# Substitutions in a minibinder against a bacterial polysaccharide biosynthesis protein

The target is a bacterial polysaccharide biosynthesis protein.

Target sequence: MFNKHNELCVVCSAGGHLTEALMAIENIQTPAFVVTYRLPHLVNNPSGYETHFIINPHKNPFKYLVNFIQAFRIYIMKRPKFILSTGSGMTIGMCVIGKLFGSKIIYIETGARIYNPSLTGKFMYYVSDLFIVQWEPLLKHFPRARYGGLLI

Starting binder sequence: MSFIEALYKLLGSKVGSSKGKIALILLEFLPEDKEEKVKAMKKVVEKYIKKYKKKGIDVRPLYEFLDVIEDYFLNN

Computed backbone of the complex, before any changes:
């Protein structure tokens, strides 16, 4: 008996990354939930999606471990078939866990990166099953990526 | 190269580099029913037709794209 197949996990930082993620999926029919970090102004928004929270590790090794544990708990509970990340580094744990357990990983490099890749993007290029860039010059760094144009 | 990317190349930059292309790429990738996928793709393209008509851009390539979506996904 199948419980939660074909579900899309959208994992992202708050602010512009969240905005990009919501814009990316606005025409998608696949049931989705959001994983982000808690900010006061996000109490009842992102846009009516079921939302779960992980910490932003702020480059702290112990917080990265907590972030991974939180992501693992969410992954086991939800078991999404697809994980979409718009960055940044706080999303790596969910994506790596998903890749290891058989989820398909989608990564969209932020529109703020025109010519030079983000560190998260460089790592996610090798993890993702679909890698999208918003600026054509980034194809020089990511030859297997797809150029998708701007989200915002 | 995917079907959607090939078709965008054929139609040129008139479809644009905006939100519609990422939406079409995601719709192609995600495992939706072929009929639902075609329906969703048509909705995205129709939004672009409406937007570009208001800007005075030639939308005939987008109508041609609508004509082939159904055939490609439902007959293959």
């Amino acid at each position: 008996m199948f419980n939660k197949h074909n579900e899309l996990c959208v994992v992202c930082s708050a602010g512009g990354h969240l905005t990009e993620a919501l814009m990316a999926i606005e025409n998608i029919q696949t049931p989705a939930f959001v994983v982000t970090y808690r900010l006061p102004h996000l109490v009842n928004n992102p846009s009516g999606y079921e939302t779960h929270f992980i910490i932003n590790p702020h480059k702290n090794p112990f917080k990265y471990l907590v972030n991974f544990i939180q992501a693992f708990r969410i992954y086991i509970m939800k078991r999404p078939k697809f994980i979409l990340s718009t960055g940044s580094g706080m999303t790596i744990g969910m994506c790596v866990i998903g890749k290891l357990f058989g989820s398909k990983i989608i990564y969209i490099e932020t529109g703020a990166r025109i010519y030079n890749p983000s560190l998260t993007g460089k790592f996610m290029y090798y993890v993702s099953d679909l890698f999208i860039v918003q600026w054509e010059p980034l194809l020089k760094h990511f030859p297997r990526a797809r150029y998708g144009g701007l989200l915002i | 190269m995917s079907f959607i990317e090939a078709l965008y190349k054929l139609l040129g930059s008139k479809v644009g580099s905006s939100k519609g292309k990422i939406a079409l790429i995601l719709l192609e990738f995600l495992p939706e029913d072929k009929e639902e996928k075609v329906k969703a793709m048509k909705k995205v393209v129709e939004k672009y037709i409406k937007k570009y008509k208001k800007k005075g851009i030639d939308v005939r390539p987008l109508y041609e794209f609508l004509d082939v979506i159904e055939d490609y996904f439902l007959n293959n």

All structures and binding effects here are model predictions, and experiments might show something different.

Step 1. For the binder variant L26V/L27N, the predicted verdict is impaired binding. In the starting design, L26 on binder helix 2 rests against target A24, I28 and I106, and its neighbour L27 also meets target I28. The variant cannot be placed reliably on the target. Valine's shorter reach and asparagine's polarity may both suit this nonpolar patch poorly. The starting design remains the running best.

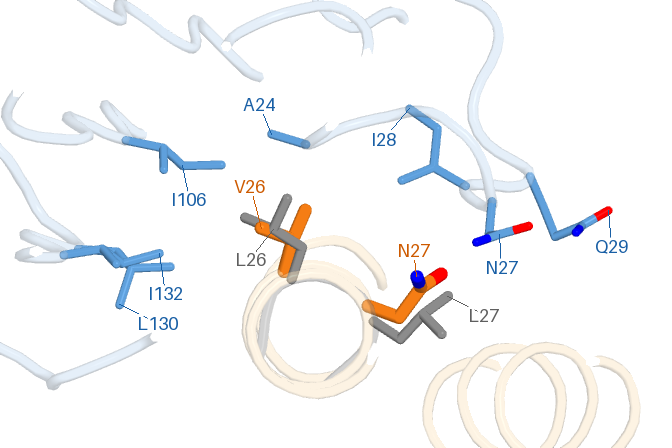
L26V/L27N near target A24, I28 and I106, with old side chains in gray, new ones in orange and target residues in blue. Throughout, dashed lines are the polar contacts of just the one model drawn; the text follows the consensus of the predictions, so the two can differ.

Step 2. With E28Q/L30K, modelled binding drops sharply. On binder helix 2, E28 forms a salt bridge with target R146, while L30 lies against target I28 and F82. The new contacts are uncertain, but glutamine removes the charge that pairs with arginine, and lysine brings a charge to a hydrophobic surface. Either could be costly, and neither is kept.

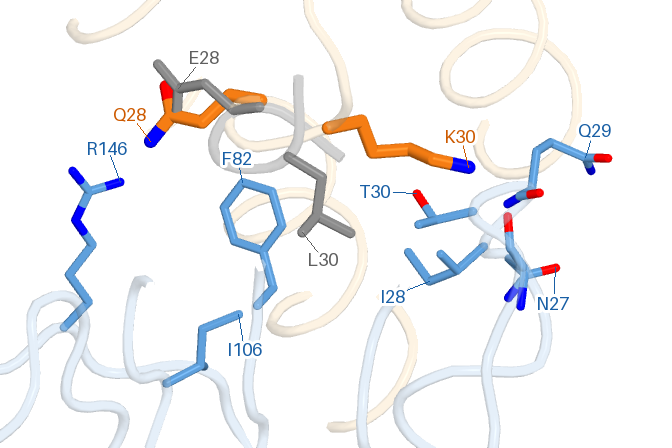
E28Q/L30K overlaid on the earlier pose, near target I28, F82 and R146.

Step 3. The E5I/V44A change decreases the binder's predicted affinity and is set aside. Binder E5, on helix 1, touches target R146, and binder V44, on helix 3, touches target N27. No dependable complex emerges for the variant. Losing a negative charge near the arginine, or shortening the side chain at position 44, may loosen the fit.

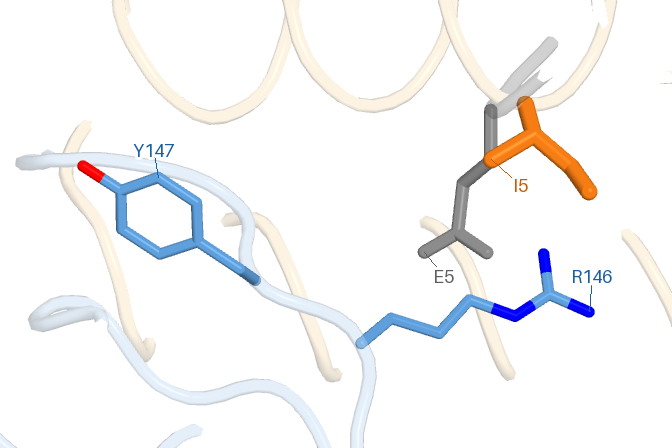
E5I overlaid on the earlier pose, beside target R146 and Y147.

Step 4. Of the running best and the K21I/L27N variant, the better predicted binder is by far the running best, which stays. On binder helix 2, K21 hydrogen-bonds to the backbone of target Y147 and lies against G148, while L27 covers target I28. Isoleucine cannot form that bond, and asparagine is a poor partner for a nonpolar side chain. With the variant's position unresolved, however, the loss cannot be assigned to either.

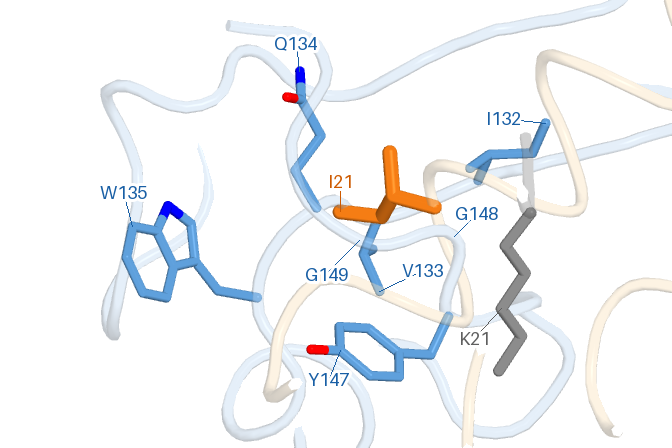
K21I overlaid on the earlier pose, near target I132, Y147 and G148.

Step 5. Relative to the running best, E5Q/V44N makes the modelled interaction weaker and is discarded. Glutamine keeps the size of binder E5 beside target R146 but lacks its charge, and asparagine makes binder position 44 polar where it meets target N27. Again no reliable pose is found. The result echoes step 3 without showing which position matters.

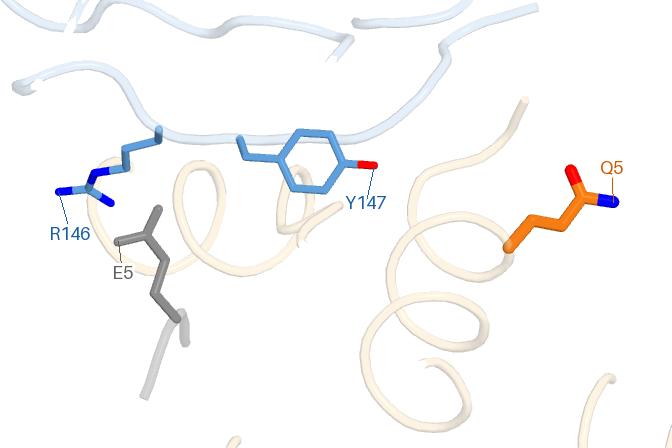
E5Q superimposed on the earlier pose, beside target R146 and Y147.

Step 6. For L26Q/E32D, the computed verdict is a severely impaired binder, and the pair is dropped. Binder L26 sits among target A24, I28 and I106, whereas E32, in a binder loop, only grazes target T30. A polar amide in the hydrophobic site seems a likelier cause than a shorter acid at the edge, although the variant's contacts are unknown.

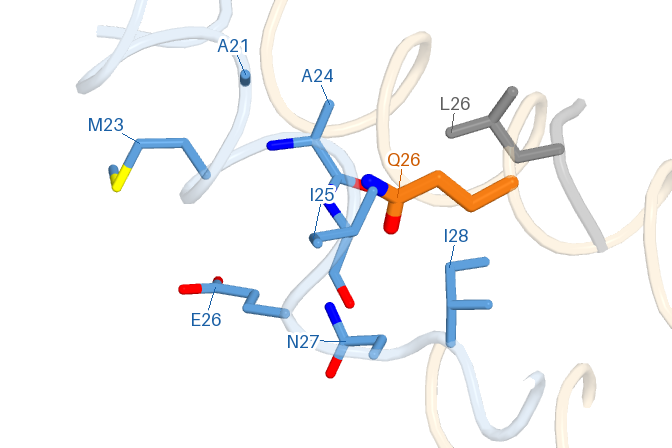
L26Q superimposed on the earlier pose, near target A24 and I28.

Step 7. With L27M/F29Q, binding falls steeply in the model, so neither substitution is retained. F29 on binder helix 2 spreads across target F82, K104, I106, D129 and L130, and binder L27 meets target I28. The variant has no trustworthy placement. Since methionine remains hydrophobic, suspicion falls mainly on the exchange of an aromatic ring for an amide.

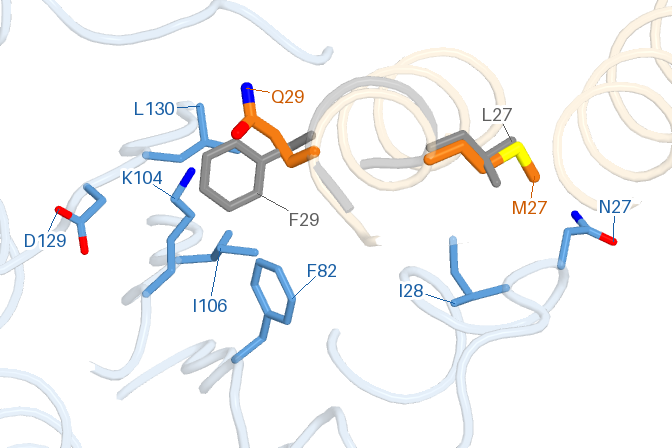
L27M/F29Q with target I28, F82, I106 and L130.

Step 8. The K21I/K47E change greatly decreases the binder's expected affinity, leaving the starting design in place. It removes the lysines that hydrogen-bond to the target Y147 backbone and, from binder helix 3, to target N27. It also makes the binder more negative. Without a credible model of the complex, these effects cannot be separated.

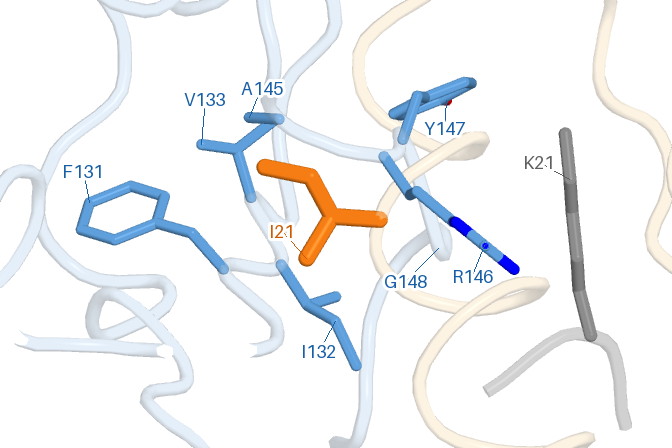
K21I superimposed on the earlier pose, near target R146, Y147 and G148.

Step 9. Of the running best and the I4E/P31H variant, the better predicted binder is by far the variant, which takes its place. On binder helix 1, I4 has no stable partner, but E4 forms a salt bridge with target R146. In the binder loop, P31 touches target F82, whereas H31 makes no lasting contact. Elsewhere, binder S18 gains a hydrogen bond to the target L150 backbone, while binder S2 and I22 lose contact with target R146 and I132, respectively. The new charge pair may help, as may freeing the loop from proline's rigidity.

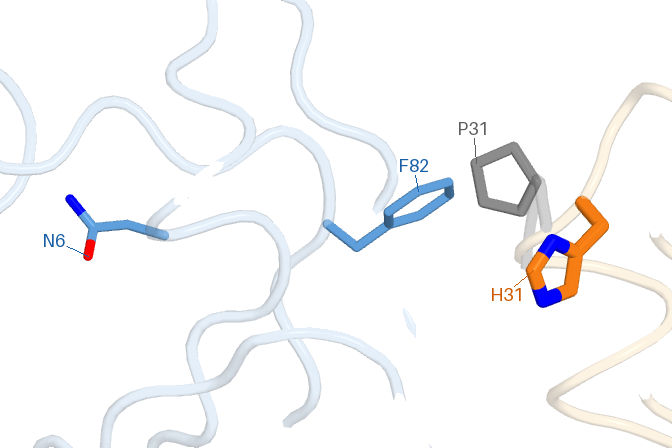
P31H with target N6 and F82.

Step 10. Relative to the running best, G20L/I22Y makes the predicted interaction stronger, and both substitutions are carried forward. On binder helix 2, I22 contacts target A24, G148 and L151. Y22 keeps these, reaches target I108, I132 and G149, and hydrogen-bonds to the G149 backbone, although binder S18 and I25 lose some packing. The larger ring with its polar tip plausibly fills this site better. Binder position 20 has no steady contact before or after, but leucine could contribute by stabilizing the helix.

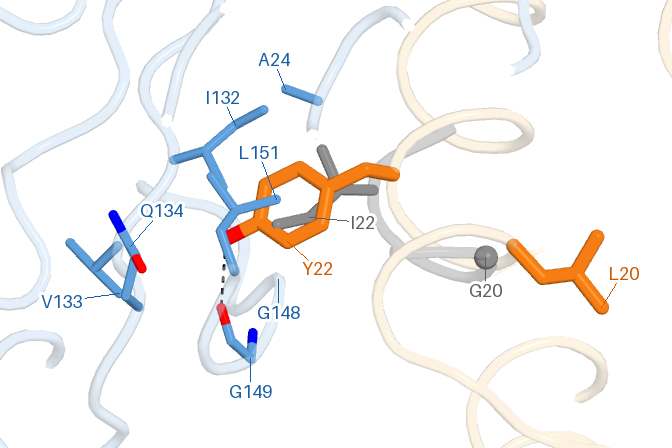
G20L/I22Y with target A24, I132, G149 and L151.

Step 11. For F29L/L30A, the predicted verdict is impaired binding, and the running best stands. Leucine at binder position 29 keeps the ring's target partners except D129. At position 30, alanine gives up leucine's contacts with target T30 and F82 and touches target F2 instead. Smaller side chains probably cover this surface less completely, despite some new contacts from binder helices 1 and 3.

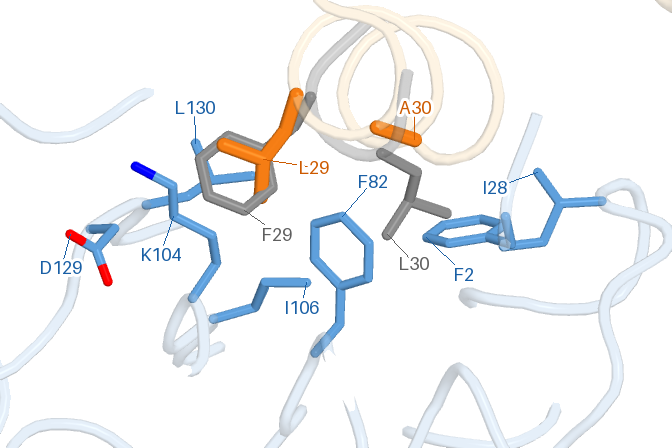
F29L/L30A with target F2, F82, D129 and L130.

Step 12. With A23L/F29D, modelled binding drops heavily, and the pair is rejected. On binder helix 2, A23 only brushes target A24, N27 and I28, so leucine might crowd them. Aspartate puts a negative charge where binder F29 meets hydrophobic target residues and the acidic D129. Both explanations are tentative, as the variant's binding mode is unclear.

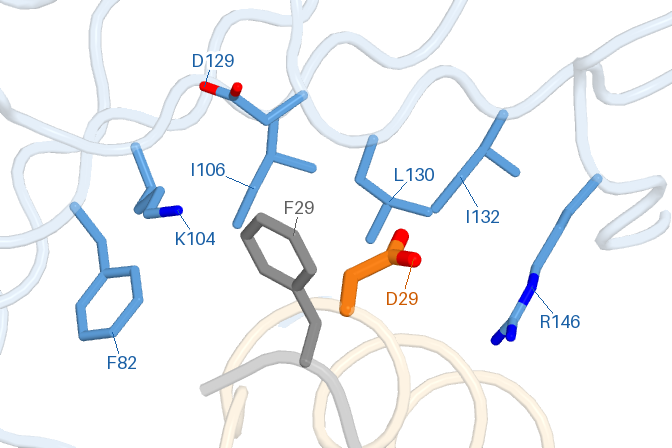
F29D overlaid on the earlier pose, among target F82, I106, D129 and L130.

Step 13. The F3Y/L26R change sharply decreases the binder's computed affinity and is not kept. F3 on binder helix 1 scarcely reaches target R146, whereas binder L26 nestles against target A24, I28, L84 and I106. No reliable pose results, but burying a long, charged arginine in that nonpolar site is the more plausible penalty.

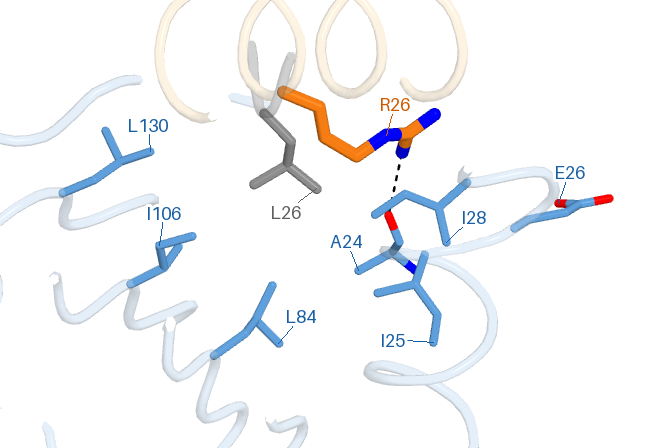
L26R with target A24, I28, L84 and I106.

Step 14. Of the running best and the S18K/L27Y variant, neither is clearly the better predicted binder, so the running best stays. On binder helix 2, K18 trades serine's hydrogen bond to the target L150 backbone for packing against G149 and L150. Binder Y27 keeps leucine's contact with target I28 and adds a hydrogen bond to the target Q29 backbone. The gains and losses may cancel, or each may be small.

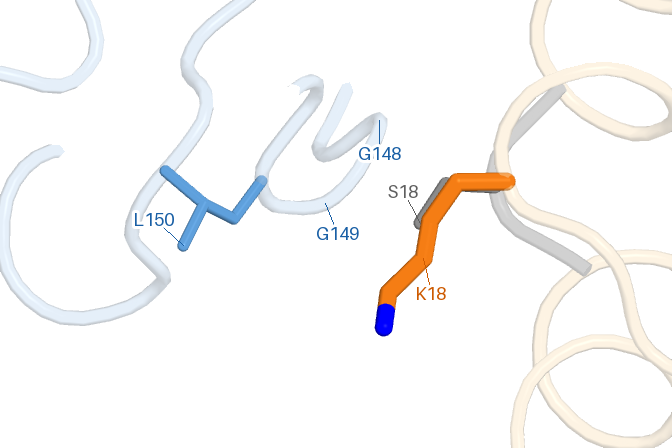
S18K beside target G148, G149 and L150.

Step 15. Relative to the running best, E4M/K21V makes the modelled interaction stronger, and the variant is adopted. Binder M4 lies against target R146 in place of the salt bridge. Binder V21 still touches target G148 but lacks lysine's hydrogen bond to the Y147 backbone. Binder Y8 now bonds to that backbone and, with binder L11, packs against Y147. This added packing may outweigh the polar contacts surrendered, though neither substitution is tested alone.

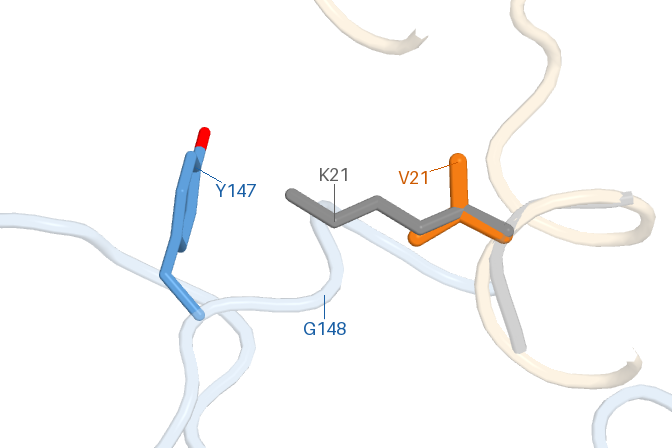
K21V beside target Y147 and G148.

Step 16. For L20Q/F29N, the computed verdict is an impaired binder, and the pair is set aside. Binder position 20 only skims target N27 with either side chain. Asparagine at binder position 29 retains target L130 but loses F82, K104, I106 and D129, and binder L26 loses target L84. The missing ring is the likeliest cause.

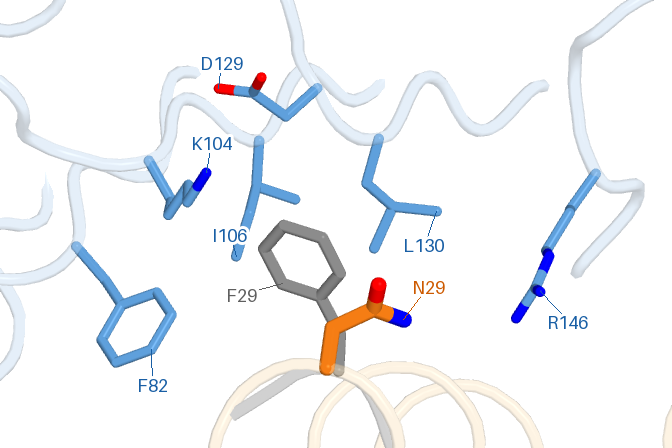
F29N with target F82, K104, I106, D129 and L130.

The best design overall is that of step 15. It differs from the start by I4M/G20L/K21V/I22Y/P31H and is predicted to bind far better, with a confidently modelled interface.

Final binder sequence: MSFMEALYKLLGSKVGSSKLVYALILLEFLHEDKEEKVKAMKKVVEKYIKKYKKKGIDVRPLYEFLDVIEDYFLNN

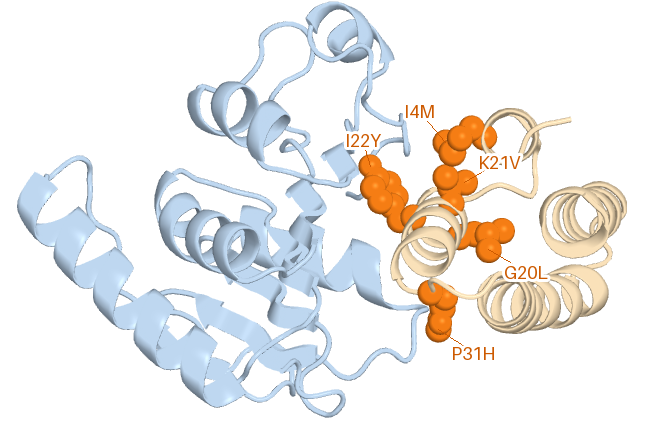
The final complex, with the target in pale blue, the binder in pale orange and side chains that differ from the start as orange spheres.

For this target, the predictions favor a largely hydrophobic face on binder helix 2. Tyrosine at 22 spans target A24, I108, I132 and L151 and bonds to the G149 backbone. Leucine at 26 fits target A24, L84 and I106, phenylalanine at 29 covers target F82, I106 and L130, and leucine at 30 extends the cover over F82. Around this core, binder E28 pairs with target R146, and binder Y8 and L11 engage target Y147. Methionine at binder position 4 together with valine at 21 is preferred to the glutamate and lysine pair, while positions 18 and 27 tolerate some change.

Because substitutions come in pairs, these individual roles are inferred. The most consistent warning is against smaller, polar or charged side chains at binder positions 26 and 29, since every variant that alters either is predicted to bind more weakly.